# Sequence variation in an antibody Fv against a PAAR domain-containing protein

The target is the PAAR domain-containing protein from *Pluralibacter gergoviae*.

Target sequence: MPAIICLGDVTTHGGEIVSVSSTMFIDGIQVALIGDIVSCPIHGSNKIIEGAISTQENGMAVVVENCLTECGSKVISLQHHALVEE

Starting design, VH and VL, each numbered sequentially along its own chain: VH: EVKLEESGGGLVQPGGSMKLSCATSGFDFDKYNMDWVRQSPEKGLEWVAEILNVKGVVATYYAESVKGRFTISRDDSKRRVYLQMNTLRAEDTGIYYCTGKNLDHEALLYWGQGTLVTVSA VL: DVVMTQTPLSLPVSLGNQASISCRSSQSLYRPLAPDQVHWYLQKPGQSPKLLIYKVSNRASGVPDRFSGSGSGTDFTLKISRVEAEDLGVYFCSQEYSNEPTFGSGTKLEIK

Predicted complex (target, then binder):
């Protein structure tokens, strides 16, 4: 099962999910849905356009890892990846 | 001066394993996505794998043809990229380039000279 | 998978003349916020590829202004306004629109 994406997770363009609309939480962090907002340092504010069809809230799919945004970035879960210690 | 230098290529039998290494210098390695691209007469240029680091999270991506067999990794302290190749097939034969991609170009800006991998019985 | 089809595969041209290389994608590569994820590379004989044009129309550092790129959607073009001997090699287009980047098969530029 791919990782569920939440507020504050990042994108392959160095962006971040900054606004989410769901009422669902994982480990106290709000879950992202299709249409929720990413701030991209290259392409500006844009929306997540993919989600897991099998899991929805009010008809909007839950976003999982590697789902696309409008600018072509992929979302990455901070909670399911080992952090590189610097 | 930007340098990318691949090593570890050579002759290997089908089903074998090989690990490629890429030593880099002269650019801000931490800010670059690092990719492997291979080249053969039959298939031309083929993207193989990418590894990036975003806010301390490492993400990896693979071409479908190598998924499950190849593993890309990076060592930021040594400024090196690796490609572990397992279960090698004849179709994996080619010149393997280490490449660097930044956010400004969103394209493969830096290329090494390549290392030849030959998978032959 | 997005297929990038280059034409011609071989392009003989006289020095000083214009050369034009076409790259066509198997699907539209248009995104309103990022409409331009097509790049061009030149591989000179005995060398690795080098970035020539990025994001359809931007020249990489050190690339002469006789090189220009254009296009959108499915159709992309690289032009060389006055071919010089140093321009010999194989030109590749690429797309990074999709999850798996792909390259065209290459166009070999030859002096007639």

All structures and binding effects described here are computed estimates, not measurements, and would need experimental confirmation.

## 1. VL Leu33 to Val

VL Leu33, in CDR-L1, contacts the target's Asn46 and Cys71. The substitution to Val shortens this hydrophobic side chain. It is predicted to be helpful, and the variant becomes the working design. Val33 keeps both contacts and adds the target's Glu70, perhaps because a smaller hydrophobic group fits more closely here.

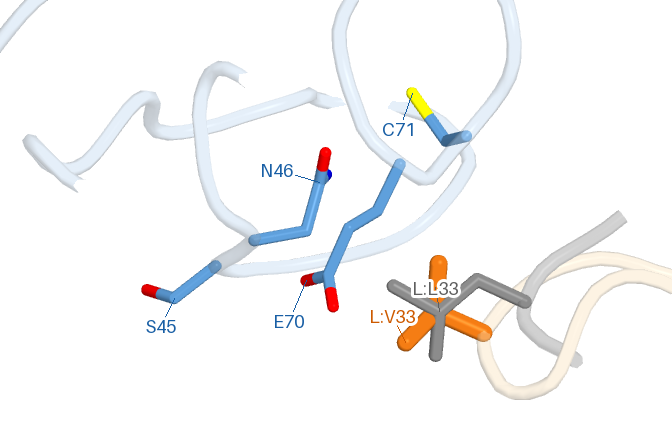
VL Leu33 to Val, with the old side chain in gray, the new one in orange and the target's Ser45, Asn46, Glu70 and Cys71 in blue. Each close-up shows one of several predicted models, with close polar atoms joined by dashes; some don't hold up in repeat predictions, and the text doesn't count them.

## 2. VH Val54 to Glu, VL Arg31 to Leu, VL Asn99 to Pro

In the working design, VH Val54 (CDR-H2) rests against the target's Val10, VL Arg31 (CDR-L1) against Cys71 and Gly72, and VL Asn99 (CDR-L3) against Lys74. Together the three substitutions are predicted to be harmless, with no clear gain, so the working design is unchanged. The pose shifts: Glu54 now meets the target's Ile76, Leu31 meets Leu68 and Gly72, and Pro99 only grazes Asn66. VH Tyr61 exchanges its hydrogen bond to the target's Asn66 for one to Glu65, while VH Glu106 gains one to His13. These gains may offset the losses, which include the contacts of VH Leu52 and Tyr61 with Thr12.

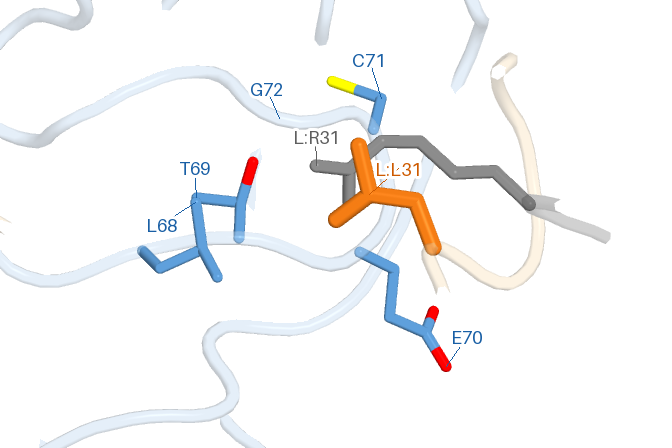
VL Arg31 to Leu, with the target's Leu68, Thr69, Glu70, Cys71 and Gly72.

## 3. VH Gly56 to Met, VL Arg31 to Ser, VL Ala34 to Leu

VH Gly56, in CDR-H2, has no steady target contact. In CDR-L1, VL Arg31 touches the target's Cys71 and Gly72, and VL Ala34 touches His43 and Cys71. This combination is predicted to diminish binding greatly, and the working design stays. The model settles on no reliable placement for the variant, so its contacts cannot explain the drop or divide it among the three substitutions.

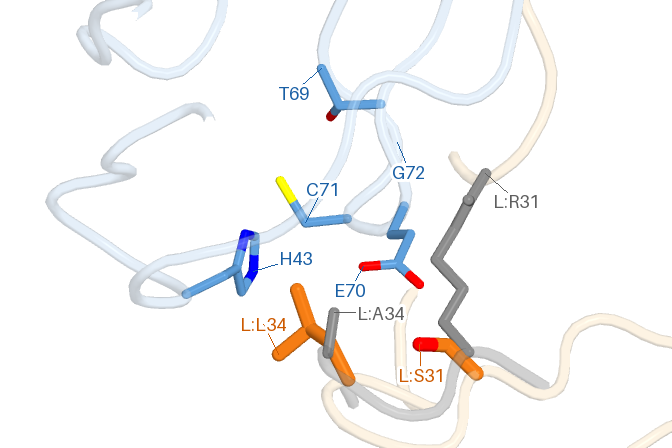
VL Ala34 to Leu and Arg31 to Ser, laid onto the earlier design's pose, with the target's His43, Thr69, Glu70, Cys71 and Gly72.

## 4. VH Gly56 to Ser, VL Arg31 to Lys, VL Val33 to Arg

VH Gly56 again starts without a steady contact, and VL Arg31 lies against the target's Cys71 and Gly72. VL Val33 touches Asn46, Glu70 and Cys71. Predicted binding is far weaker, and the variant is set aside. Its placement is again unreliable. Putting a long, charged Arg where a small hydrophobic residue sat may contribute, but the substitutions are not separated.

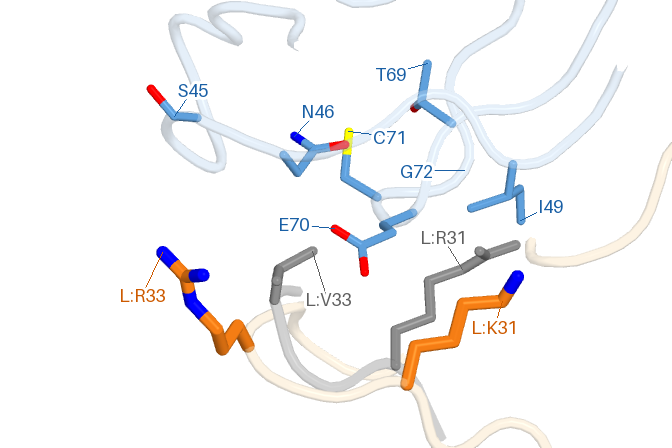
VL Arg31 to Lys and Val33 to Arg, laid onto the earlier design's pose, with the target's Ser45, Asn46, Ile49, Thr69, Glu70, Cys71 and Gly72.

## 5. VH Glu106 to Tyr

VH Glu106, in CDR-H3, contacts the target's Ile42 and hydrogen bonds to His43. Tyr replaces its negative charge with a bulky aromatic ring. Alone, this substitution is predicted to be very harmful, so Glu106 remains in the working design. No dependable pose emerges to show what Tyr106 does; the loss of an acidic group near His43 is one plausible cause.

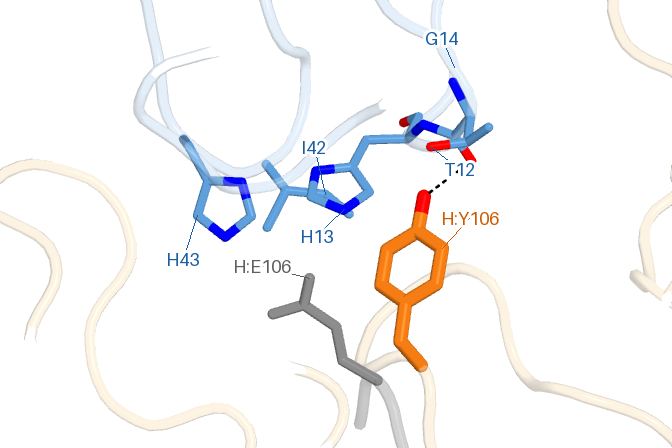
VH Glu106 to Tyr, with the target's Thr12, His13, Gly14, Ile42 and His43.

## 6. VH Leu52 to Phe, VL Ala34 to Ser, VL Asn99 to Thr

VH Leu52 (CDR-H2) contacts the target's Thr12, VL Ala34 contacts His43 and Cys71, and VL Asn99 contacts Lys74. With all three replaced, the modelled interaction gets much weaker, and the working design is kept. The new side chains cannot be placed with confidence, so the result has no clear structural explanation and no single culprit.

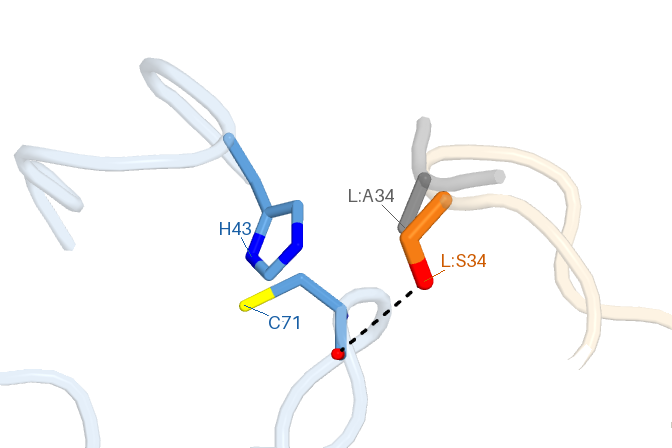
VL Ala34 to Ser, with the target's His43 and Cys71.

## 7. VH Asn33 to His, VH Val54 to Ile, VL Ala34 to Asp

VH Asn33, in CDR-H1, only grazes the target's Thr12. VH Val54 touches Val10, and VL Ala34 touches His43 and Cys71. The triple substitution is predicted to boost binding, and it becomes the new working design. The His33 side chain hydrogen bonds to the backbone of the target's Thr12, Ile54 reaches Val10, Thr12 and Gly14, and Asp34 hydrogen bonds to His43. Elsewhere, VH Glu106 gains a hydrogen bond to His13, VL Arg31 one to the backbone of Cys71, and VL Pro32 a contact with Glu70, although VH Lys55 leaves Val10. The added polar and hydrophobic contacts probably act together, but their shares are unknown.

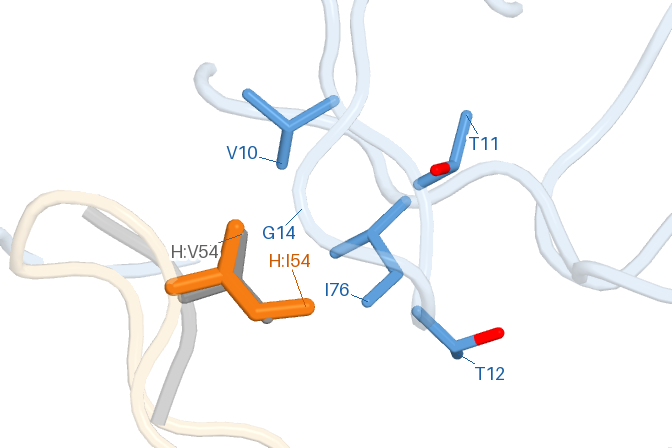
VH Val54 to Ile, with the target's Val10, Thr11, Thr12, Gly14 and Ile76.

## 8. VL Asp34 to Asn

VL Asp34 now hydrogen bonds to the target's His43. Asn is almost the same size but carries no charge. Despite this small change, predicted binding is far weaker, and Asp34 is retained. Asn34 keeps the bond to His43 and adds contacts with Cys71, yet the pose shifts, and the bonds from the VH Val58 backbone to His81 and from VL Arg31 to the Cys71 backbone are lost. The negative charge itself may matter beside His43.

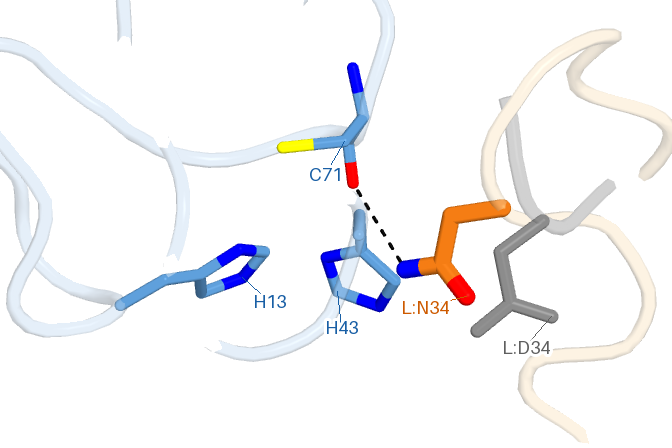
VL Asp34 to Asn, with the target's His13, His43 and Cys71.

## 9. VH His33 to Ala

The VH His33 side chain hydrogen bonds to the backbone of the target's Thr12. Ala removes the imidazole ring. The substitution is predicted to be very harmful, and the working design does not change. Ala33 has no steady target contact, as its methyl group cannot form the hydrogen bond. VH Leu103 also loses His13 and Ile42, and VL Ser98 its bond to the Gly72 backbone.

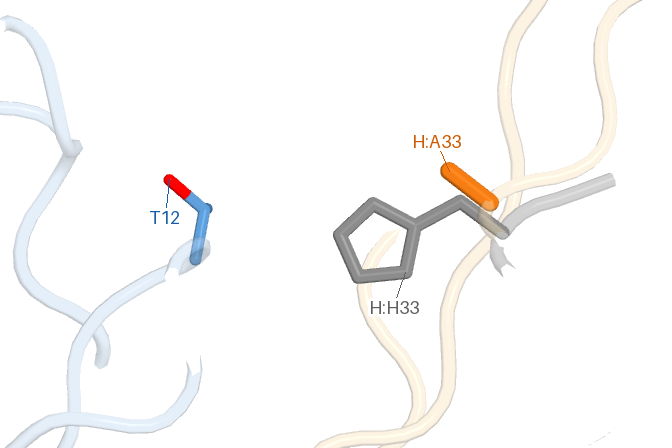
VH His33 to Ala, with the target's Thr12.

## 10. VH Ile54 to His

VH Ile54 contacts the target's Val10, Thr12 and Gly14. Replacing it with His is predicted to diminish binding, so Ile54 is kept. His54 gains a hydrogen bond to the Thr12 backbone and still touches Thr12 and Gly14, but it gives up Val10. A likely reason is that the more polar ring replaces hydrophobic contact poorly here.

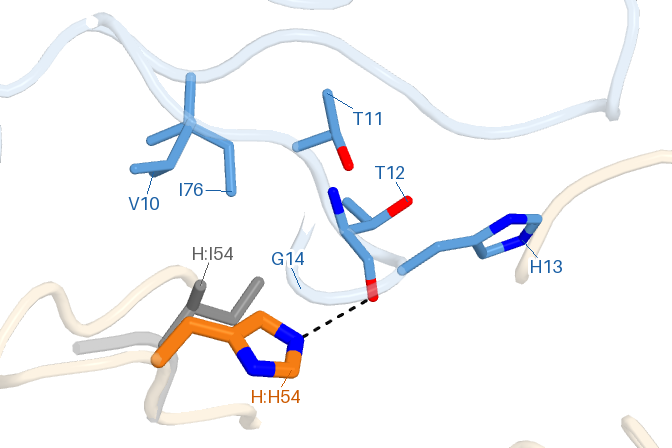
VH Ile54 to His, with the target's Val10, Thr11, Thr12, His13, Gly14 and Ile76.

## 11. VH Leu103 to Ile, VL Arg31 to Leu, VL Pro32 to Val

VH Leu103, in CDR-H3, contacts the target's His13 and Ile42. VL Arg31 hydrogen bonds to the Cys71 backbone and touches Cys71 and Gly72, while VL Pro32 touches Glu70. The modelled interaction gets much weaker with these substitutions, and none is carried forward. Leu31 cannot replace the hydrogen bond of Arg31, but without a trustworthy pose the cause stays open.

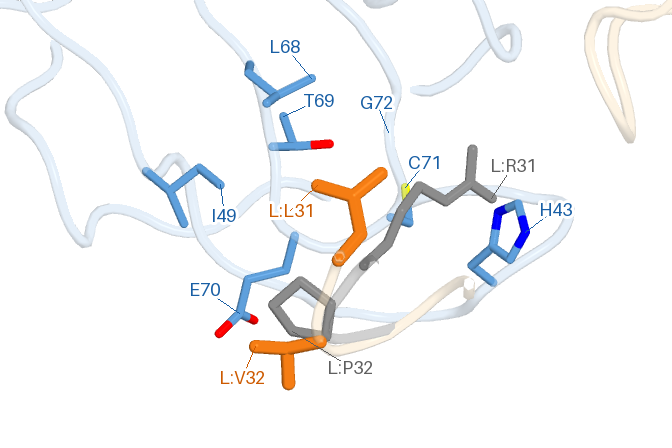
VL Arg31 to Leu and Pro32 to Val, with the target's His43, Ile49, Leu68, Thr69, Glu70, Cys71 and Gly72.

## 12. VH Gly56 to Gln

In the working design, VH Gly56 lies at the edge of the target's Ala82, Leu83 and Val84. Gln adds a long polar side chain. Predicted binding is weaker, and Gly56 stays. Gln56 keeps only a marginal contact with Val84, so the extra bulk seems to earn nothing.

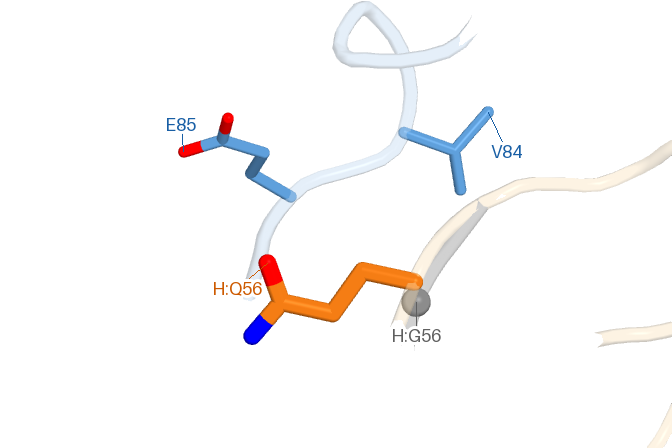
VH Gly56 to Gln, with the target's Val84 and Glu85.

## 13. VL Val33 to Asn, VL Tyr97 to Gln, VL Ser98 to Arg

VL Val33 touches the target's His43, Glu70 and Cys71 and pairs backbone to backbone with Glu70. In CDR-L3, VL Tyr97 grazes Leu68 and Gly72, and the Ser98 side chain hydrogen bonds to the Gly72 backbone. Changing all three is predicted to be very harmful; the working design stands. Asn33 barely reaches His43 and Glu70, and Gln97 and Arg98 hold no steady contact. Weaker hydrophobic contact at position 33 may contribute, though the effects are not separated.

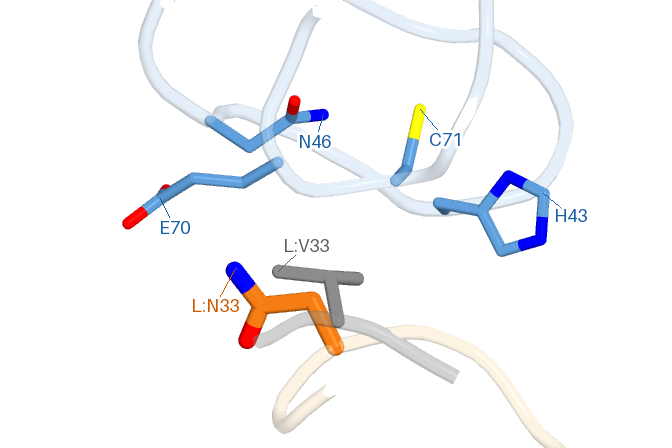
VL Val33 to Asn, with the target's His43, Asn46, Glu70 and Cys71.

## 14. VL Ser98 to Arg

Here the Ser98 substitution is tested alone, again removing the hydrogen bond to the target's Gly72 backbone. It is predicted to be harmful, and Ser98 is retained. Arg98 skims Ile49, Glu50 and Leu68. VL Tyr97 gains a hydrogen bond to the Glu70 backbone, but the VH Val58 backbone loses His81 and VH Glu106 loses His13. The larger, charged side chain probably disturbs this tight spot.

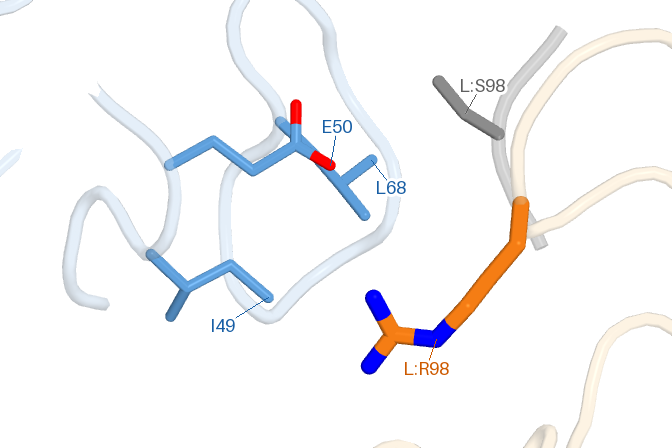
VL Ser98 to Arg, with the old binder laid onto the new pose and the target's Ile49, Glu50 and Leu68.

## 15. VH Gly56 to Leu

VH Gly56, which only skirts the target's Ala82, Leu83 and Val84, is now replaced by a bulky hydrophobic residue. Predicted binding is far weaker, leaving the working design as it was. Leu56 merely brushes Leu83, while VH Tyr61 loses Asn66 and Lys74 and VH Leu103 loses His13. Bulk at this position may interfere with its surroundings.

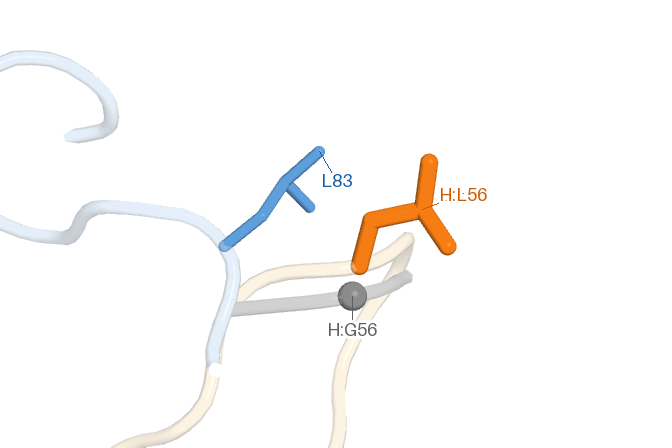
VH Gly56 to Leu, with the target's Leu83.

## 16. VL Val33 to Tyr, VL Asn99 to Gln, VL Glu100 to Asp

Alongside the contacts of VL Val33 with the target's His43, Glu70 and Cys71, VL Asn99 hydrogen bonds to Lys74 and VL Glu100 forms a salt bridge with it. The combined substitutions are predicted to diminish binding greatly, and the working design is kept. Tyr33 touches His43, Asn46, Glu70 and Cys71, and Gln99 turns its hydrogen bond to Thr12. The shorter Asp100 makes no steady contact, so the lost salt bridge is one possible contributor.

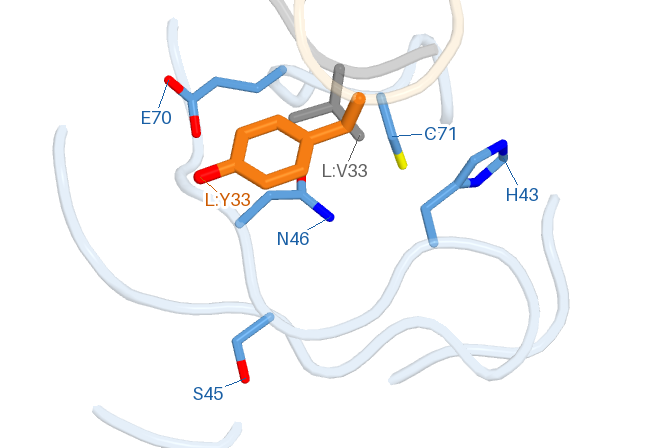
VL Val33 to Tyr, with the target's His43, Ser45, Asn46, Glu70 and Cys71.

## 17. VH Leu103 to Ala

VH Leu103 contacts the target's His13 and Ile42, and Ala cuts its side chain down to a methyl group. This single substitution is predicted to be very harmful, so Leu103 remains. Ala103 scarcely reaches Ile42, and VL Ser98 loses its bond to the Gly72 backbone. The missing hydrophobic bulk is the likely reason.

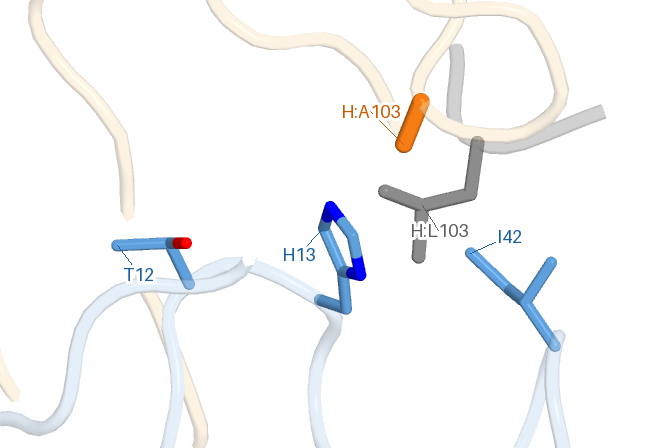
VH Leu103 to Ala, with the target's Thr12, His13 and Ile42.

## 18. VH Leu103 to Ile, VL Pro32 to Phe, VL Val33 to Leu

VH Leu103 starts with the target's His13 and Ile42, VL Pro32 with Glu70, and VL Val33 with His43, Glu70 and Cys71. The modelled interaction gets much weaker, and the working design is unchanged. Ile103 keeps only Ile42, Phe32 barely meets Glu70, and Leu33 returns to Asn46 and Cys71. The salt bridge from VL Glu100 to Lys74 also disappears. Poorer shape fit may be involved, but no one substitution can be blamed.

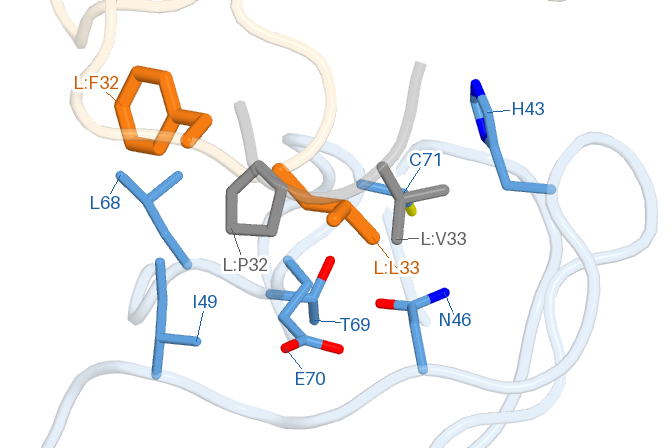
VL Val33 to Leu and Pro32 to Phe, with the target's His43, Asn46, Ile49, Leu68, Thr69, Glu70 and Cys71.

## The best design and what this target wants

The best design is the seventh variant, which combines VH His33 and Ile54 with VL Val33 and Asp34. Its predicted binding is far stronger than that of the starting design, though its modelled interface is only moderately confident.

Final design, VH and VL: VH: EVKLEESGGGLVQPGGSMKLSCATSGFDFDKYHMDWVRQSPEKGLEWVAEILNIKGVVATYYAESVKGRFTISRDDSKRRVYLQMNTLRAEDTGIYYCTGKNLDHEALLYWGQGTLVTVSA VL: DVVMTQTPLSLPVSLGNQASISCRSSQSLYRPVDPDQVHWYLQKPGQSPKLLIYKVSNRASGVPDRFSGSGSGTDFTLKISRVEAEDLGVYFCSQEYSNEPTFGSGTKLEIK

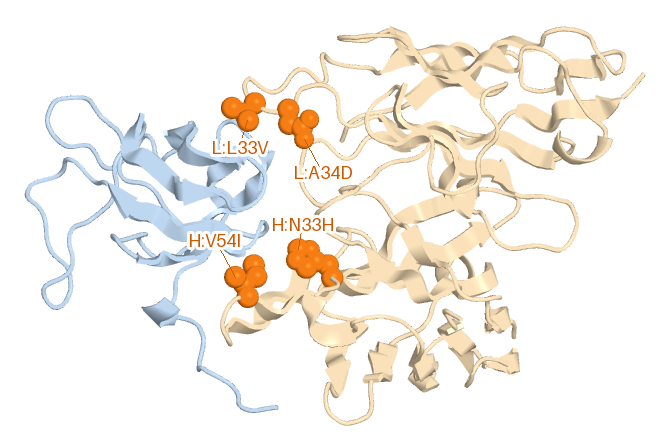
The whole final complex, with the target in pale blue, the binder in pale orange and the side chains that differ from the start as orange spheres.

The predictions favor a binder that combines hydrophobic contacts with well-placed polar groups. On VH, position 33 wants a side chain that can hydrogen bond to the target's Thr12 backbone, as His does and Ala cannot. Position 54 favors Ile over His, in contact with Val10, Thr12 and Gly14. Position 103 needs the full bulk of Leu against His13 and Ile42; Ile appears only in losing combinations. Position 106 favors acidic Glu near His13 and His43 over Tyr. Gly56 is best left alone, since both Gln and Leu weaken predicted binding when tested singly.

On VL, position 33 suits a small hydrophobic residue: Val improves on Leu, while Arg, Asn and Tyr fare badly, though only alongside other changes. Position 34 favors a negative charge facing the target's His43, and even the close match Asn is a large step back. Ser98 should stay small, because Arg is harmful there even alone. Arg31, Pro32, Asn99 and Glu100 contact Glu70, Cys71, Gly72 or Lys74 in the best model, but they are changed only in combinations, so keeping them is a cautious choice and not a tested rule.